A phenylalanine on a helix, flanked by an arginine and a second phenylalanine, marks this site on an HPF/RaiA family ribosome-associated protein from Alphaproteobacteria. The binder is a 72-residue minibinder. Every structure and change in binding here is computed, not measured.

Target sequence: METEPHIVFEGLDPSEFLQSRIRSEIEKLERFFGRLTSARVVLSKPHKRRQHGDLYAISVHLAMPDGREVHVTRNPPTDHAHEDAHVALRDAFAAARRKLQDEARKMRGDVKPHETAPEALVSAIVAEQDYGFLESADGREIYFHKNSVANGGFAKLAVGARVTYSETLGEKGPQATFVRPL

Starting binder: GEEEEEEEAEFDEEAFRELAIIFMDFYDQYREVGEDDNEELVEAFRAQYGDQYGDELLSEVIEDVLEFLKDQ

A model of the two together, with the target as the first chain:
Amino acid sequence: METEPHIVFEGLDPSEFLQSRIRSEIEKLERFFGRLTSARVVLSKPHKRRQHGDLYAISVHLAMPDGREVHVTRNPPTDHAHEDAHVALRDAFAAARRKLQDEARKMRGDVKPHETAPEALVSAIVAEQDYGFLESADGREIYFHKNSVANGGFAKLAVGARVTYSETLGEKGPQATFVRPL
Amino acid sequence: GEEEEEEEAEFDEEAFRELAIIFMDFYDQYREVGEDDNEELVEAFRAQYGDQYGDELLSEVIEDVLEFLKDQ
Repeated sequence: METEPHIVFEGLDPSEFLQSRIRSEIEKLERFFGRLTSARVVLSKPHKRRQHGDLYAISVHLAMPDGREVHVTRNPPTDHAHEDAHVALRDAFAAARRKLQDEARKMRGDVKPHETAPEALVSAIVAEQDYGFLESADGREIYFHKNSVANGGFAKLAVGARVTYSETLGEKGPQATFVRPL
Repeated sequence: GEEEEEEEAEFDEEAFRELAIIFMDFYDQYREVGEDDNEELVEAFRAQYGDQYGDELLSEVIEDVLEFLKDQ
């Protein structure tokens, strides 16, 4: 982190444990997504509420090195956890992680996971070595491993089967994941 | 030869991050299709990337990412 995280508490006392948790969560994100240029976390508890059911509101704003921003706002939901701020922070940072993954995937140019996944035909099965190849609509041959087939369905695949798949970019070229028979 | 200080700690960070994001994508995709078995996920990841990145780095990625995600 090029700058200190900005951690703000509204409607509750600052907590060393919560600050340490927030800094730890930010450091974990930076471990996986690279250094963030800034981070701002606002943790609020509505102190005007008369009900015990008031939950924490959380805002997480992260700035990425390329100038993109990821922000998560969690209003007090009907969270069944009854948890304090720790659970709310967990949920907020899980959402922030998923948004950072999405931005990182866009930066790499990887194929987005959409409901309209590309279709291919199984062109070869090498059952004794647990892999096969797909032929994409544009004629490319794409490697897949048995473990990339949904629900352990590799043994049921046959050459000529239609599948959907996700394409992942590896160092040695594209490979298929999440192969699902149609 | 002379004693060499390897750059393992520093170059590990970039390769580690690339692999970590890829593994998180594997993880999320496995969860979306209803798979909760981390062994299958890990085996698919190792099968796909094991020749490219070396076993030690993959193990670090898998361990750290799973630890990071287990509370999510």

Initially, the binder's first and third helices meet the target's Phe32, while binder Asp25 and Asp28 pair with target arginines. Each candidate changes the incumbent, the best design so far.

Q: What does p.Ala20Lys/p.Ile22Met/p.Tyr30Phe do to the starting binder?

A: Predicted affinity is far lower, and the start remains the incumbent. No reliable complex emerges. Binder Ala20 rests against target Phe32, where lysine may not fit, though the other changes could contribute.

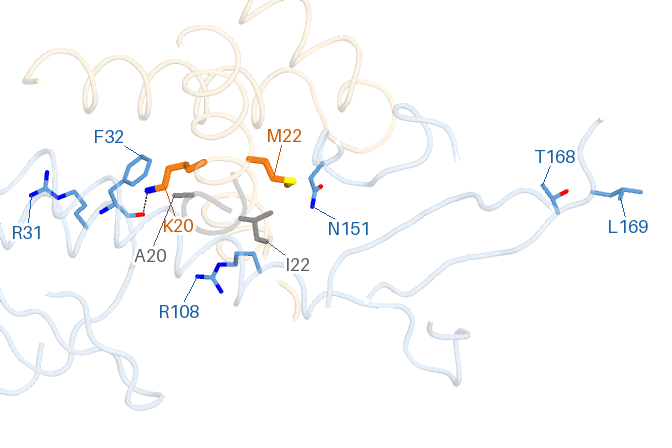
Binder p.Ala20Lys/p.Ile22Met with target Arg31, Phe32 and Arg108, with old side chains gray, new ones orange and target residues blue. Throughout, dashed lines are the polar contacts of just the one model drawn; the text follows the consensus of the predictions, so the two can differ.

Q: How does p.Arg17Gln/p.Ile21Val fare?

A: It scores above the start and becomes the incumbent. In a shifted pose, binder Gln17 keeps arginine's hydrogen bond to the target's Arg31 backbone, and Val21 adds target Gln101 to its contacts with Phe33 and Ala104. Shedding positive charge beside an arginine may help, as may the smaller valine.

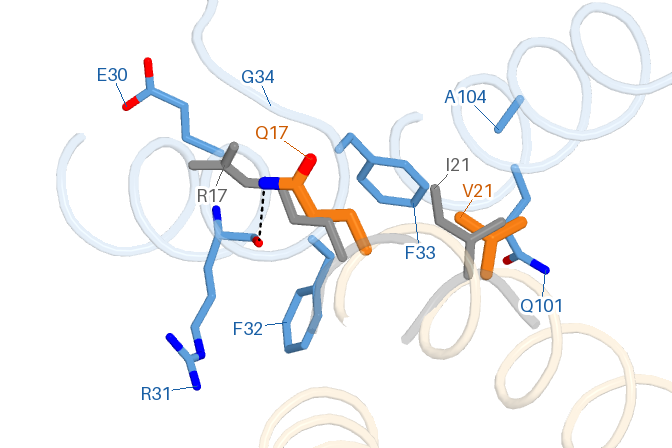
Binder p.Arg17Gln/p.Ile21Val with target Arg31, Phe32, Phe33, Gln101 and Ala104.

Q: What follows from p.Glu18Leu/p.Glu60Gln/p.Val65Phe?

A: A predicted loss, so it is dropped. Binder Leu18 still touches target Arg108, but Gln60 gives up the salt bridge to target Arg31. Binder Phe65 reaches beyond target Phe32 to Arg97, which loses binder Leu69 and Gln72 as the pose moves. The ring may crowd them out.

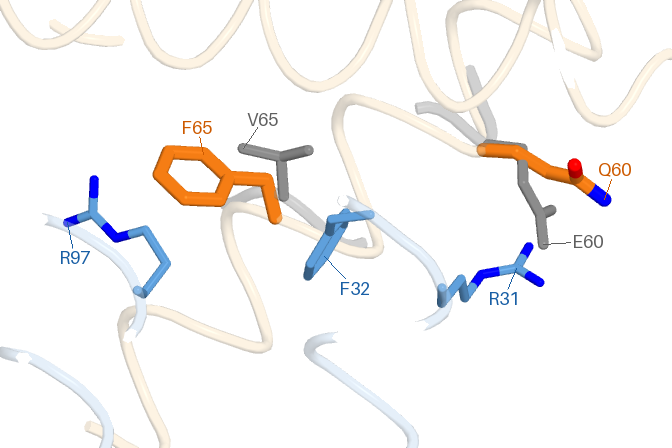
Binder p.Val65Phe/p.Glu60Gln with target Arg31, Phe32 and Arg97, the old binder overlaid on the new pose.

Q: And p.Val21Ile/p.Asp64Val?

A: This is expected to reduce affinity and is set aside. The pose shifts, and binder Ile21 no longer meets target Gln101. Binder Val64 touches target Arg31 and Phe32 but cannot form aspartate's salt bridge to Arg31. Either loss could matter.

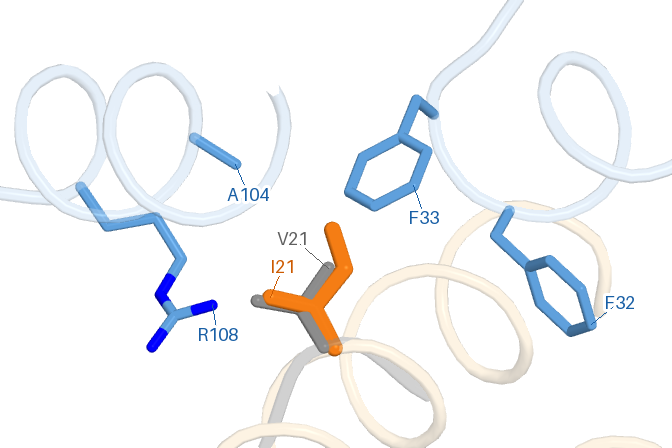
Binder p.Val21Ile with target Phe33 and Ala104, the old binder overlaid on the new pose.

Q: Where does p.Ile22Asp/p.Phe68Trp/p.Leu69Arg land?

A: It scores below the incumbent, which stays. Binder Asp22 gains a salt bridge to target Arg108, and Trp68 extends its packing to target Leu29 and Phe33. However, binder Arg69 brings positive charge beside target Arg97, and repulsion may outweigh those additions.

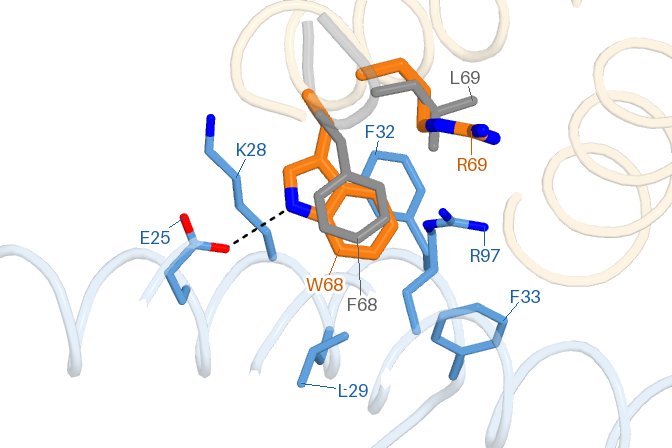
Binder p.Phe68Trp/p.Leu69Arg with target Leu29, Phe32, Phe33 and Arg97, the old binder overlaid on the new pose.

Q: What comes of p.Glu35Ile/p.Ala44Met?

A: Predicted affinity is about the same, and neither change is kept. Both binder positions previously lacked a stable contact. In a shifted pose, both reach Phe178 on a target strand, and Ile35 also meets target Arg180. Extra contact need not bring a predicted gain.

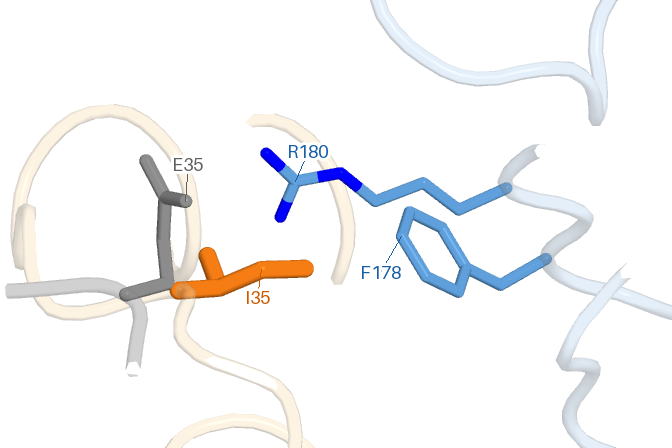
Binder p.Glu35Ile with target Phe178 and Arg180, the old binder overlaid on the new pose.

Q: What about p.Tyr30Ala/p.Glu43Arg/p.Ala44Met?

A: It is computed to be favorable and becomes the incumbent. The binder repositions, with Ala30, Phe26 and Met44 against target Phe178, and Met44 also along target Ser148, Val149 and Ala150. Binder position 43 still has no lasting partner. Removing the bulky tyrosine may let the surfaces close, though no change is tested alone.

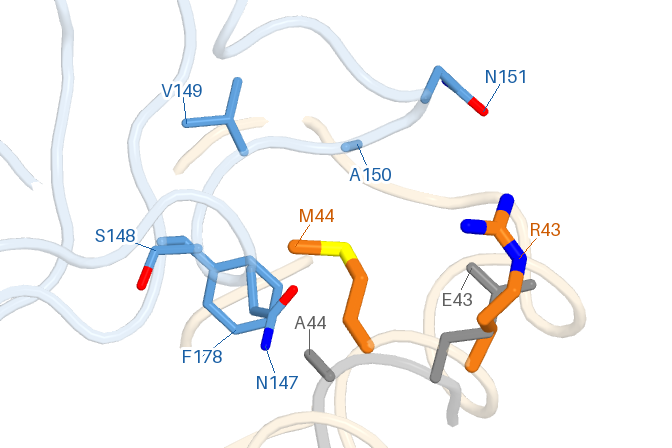
Binder p.Ala44Met/p.Glu43Arg with target Ser148, Val149, Ala150 and Phe178, the old binder overlaid on the new pose.

Q: How does p.Ala20Leu/p.Glu35Asp compare?

A: The predicted loss is large, so it is discarded. The binder finds no dependable placement. Its Glu35 now pairs with target Arg180, and aspartate might fall short. Enlarging binder Ala20 against target Phe32 is also suspect, as with lysine.

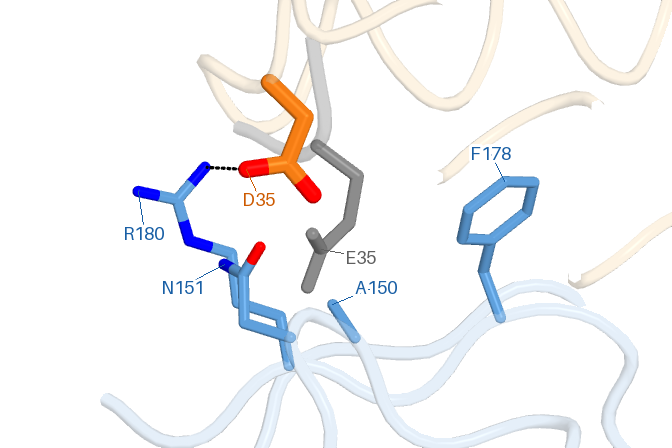
Binder p.Glu35Asp with target Phe178 and Arg180.

Q: What happens with p.Phe16Tyr/p.Ala20Phe?

A: It scores far below the incumbent and is dropped. Binder Tyr16 adds a hydrogen bond to target Arg31, and Phe20 touches target Phe33 as well as Phe32. Yet binder Met24 loses Phe33, Val65 loses Phe32, and Asp25 loses its bridge to target Arg108. Bulk at position 20 probably displaces neighboring contacts.

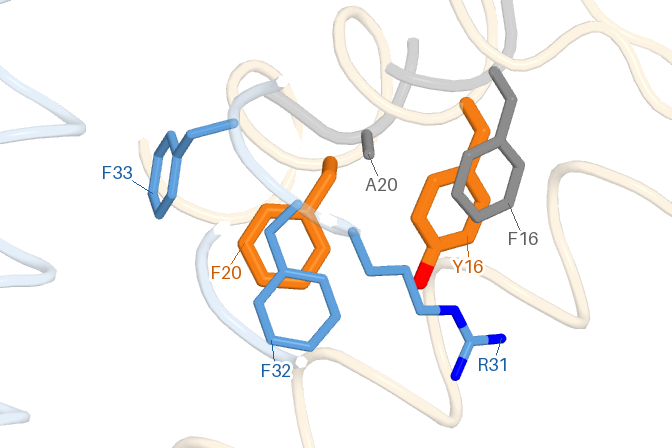
Binder p.Phe16Tyr/p.Ala20Phe with target Arg31, Phe32 and Phe33.

Q: What is the effect of p.Glu32Ala/p.Phe68Tyr?

A: Predicted affinity is higher, and both changes are carried forward. Binder Ala32 only grazes target His114 and Ala117. Binder Tyr68 meets target Lys28, Phe32 and Arg97 just as phenylalanine does, and Met24 leaves Arg97. These contacts do not explain the gain.

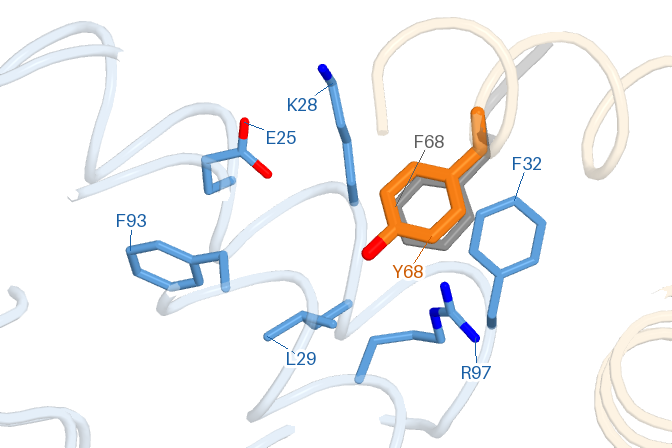
Binder p.Phe68Tyr with target Lys28, Phe32 and Arg97.

Q: How does p.Phe26Ile/p.Gln29Ser/p.Tyr68Phe do?

A: It is computed to be unfavorable and is not kept. Binder Ile26 and Phe68 retain their predecessors' partners, but Ser29 loses glutamine's hydrogen bond to target Thr177 and its contact with Ser166. Binder Val33 also leaves target Tyr165. Shorter side chains may loosen the fit along these strands.

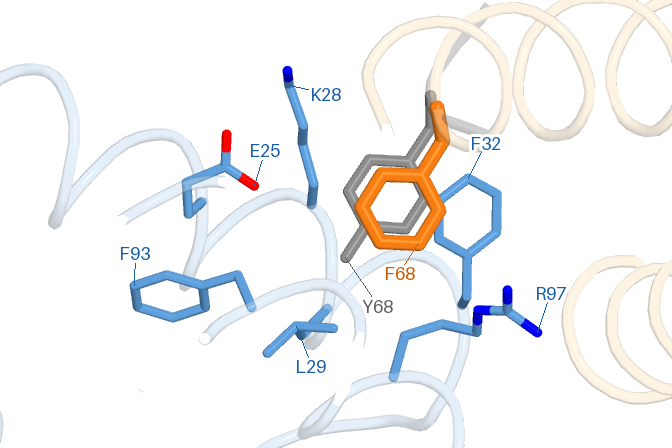
Binder p.Tyr68Phe with target Lys28, Phe32 and Arg97.

Q: And p.Met24Phe/p.Asp28Glu?

A: Predicted affinity is lower, and the incumbent holds. Binder Phe24 adds target Arg97 to methionine's partners. Binder Glu28 keeps the hydrogen bond to target Gln101 but trades Arg98 for Arg97 and Arg105, while binder Gln72 loses its hydrogen bond to Arg97. The longer acid may disturb this network.

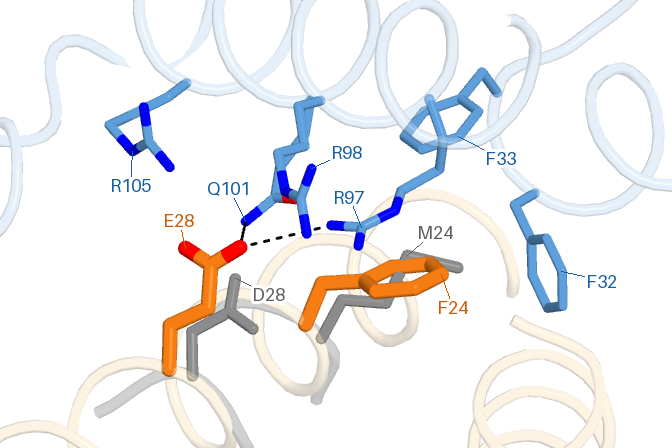
Binder p.Met24Phe/p.Asp28Glu with target Arg97, Arg98, Gln101 and Arg105.

Q: What does p.Met24Phe/p.Glu35Ile give?

A: It scores level with the incumbent, which stays. Binder Phe24 again adds target Arg97, while Ile35 exchanges the bridge to target Arg180 for packing on Ala150 and Phe178. The ring seems tolerated, pointing toward binder Glu28 as the source of the previous loss.

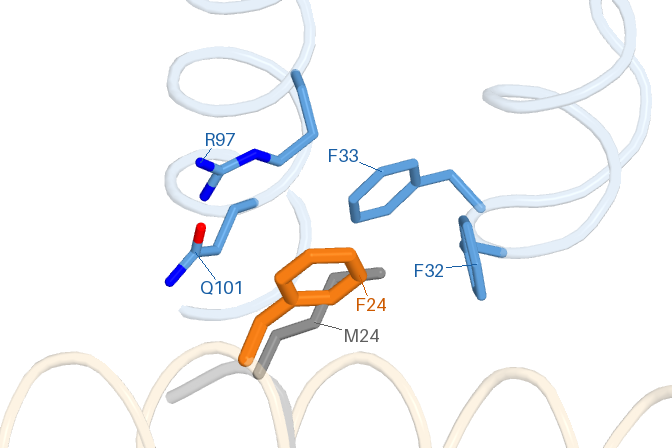
Binder p.Met24Phe with target Phe32, Phe33, Arg97 and Gln101.

Q: What results from p.Asp28Leu/p.Gln29Asp/p.Tyr68Arg?

A: It is expected to reduce affinity sharply and is discarded. No convincing complex forms. Binder Leu28 cannot replace the polar links to target Arg98 and Gln101, Asp29 shortens the partner of target Thr177, and Arg68 puts positive charge where the ring meets target Lys28 and Arg97. Any could contribute.

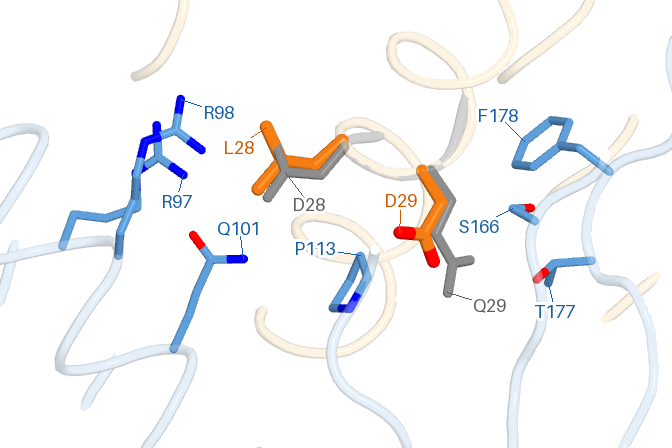
Binder p.Gln29Asp/p.Asp28Leu with target Arg98, Gln101 and Thr177, the candidate overlaid on the earlier pose.

Q: Where does p.Asp64Trp/p.Gln72Ser fall?

A: It is a predicted loss and is left behind. Like valine, binder Trp64 touches target Arg31 and Phe32 without a salt bridge. Binder Ser72 loses target Ala94 and the hydrogen bond to Arg97, merely brushing Arg90. Packing apparently fails to replace these polar links.

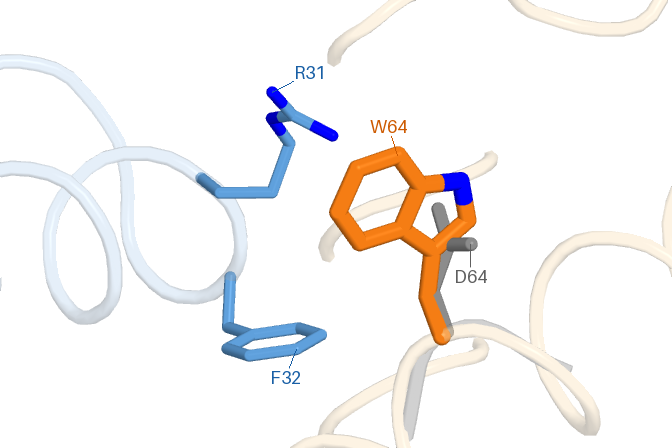
Binder p.Asp64Trp with target Arg31 and Phe32.

Q: How about p.Glu35Ile/p.Glu60Gln?

A: Predicted affinity is essentially unchanged, so the incumbent remains. Binder Ile35 again swaps target Arg180 for Ala150 and Phe178, and Gln60 loses the bridge to target Arg31. Both salt bridges seem dispensable, although new packing could be compensating.

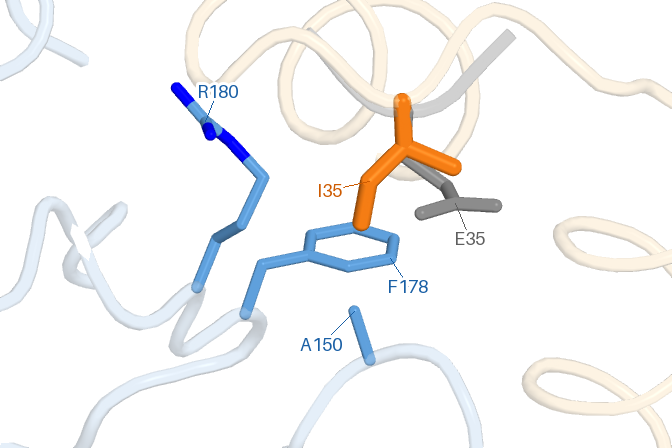
Binder p.Glu35Ile with target Ala150, Phe178 and Arg180.

Q: What does p.Gln17Arg/p.Tyr68Phe bring?

A: It scores below the incumbent and is dropped. Binder Arg17 reaches past target Phe32 to Phe33 and Gly34, Phe68 keeps tyrosine's partners, and Gln72 loses its hydrogen bond to target Arg97. Both candidates restoring Phe68 show predicted losses, suggesting that the hydroxyl helps, though the returning positive charge may also count here.

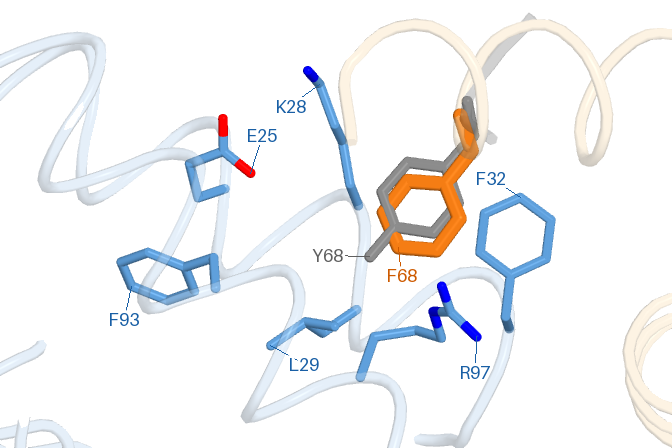
Binder p.Tyr68Phe with target Lys28, Phe32 and Arg97.

The best design overall carries p.Arg17Gln/p.Ile21Val/p.Tyr30Ala/p.Glu32Ala/p.Glu43Arg/p.Ala44Met/p.Phe68Tyr. Its predicted affinity is far higher than the start's, and its interface is confidently modelled.

Final binder: GEEEEEEEAEFDEEAFQELAVIFMDFYDQARAVGEDDNEELVRMFRAQYGDQYGDELLSEVIEDVLEYLKDQ

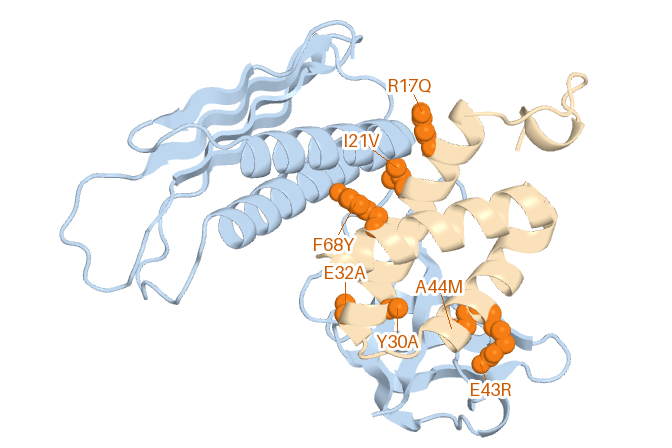
The whole final complex, with the target pale blue, the binder pale orange and side chains that differ from the start as orange spheres.

The predictions favor covering two aromatic patches, though all the evidence comes from combined changes. Around target Phe32 and Phe33, they favor small Ala20 and Val21 in the binder, neutral Gln17, and packing from Phe16, Met24, Val65 and Tyr68. Around target Phe178, they favor binder Phe26, small Ala30 and long Met44, with Gln29 reaching target Thr177.

The target's arginines suit acidic or polar partners: binder Asp25 for Arg105 and Arg108, Asp28 for Arg98, Asp64 for Arg31, and Gln72 for Arg97. Binder positions 35 and 60 appear more forgiving. The predictions disfavor bulk at binder position 20, hydrophobic replacements for its Asp28 or Asp64, and positive charge facing target Arg97.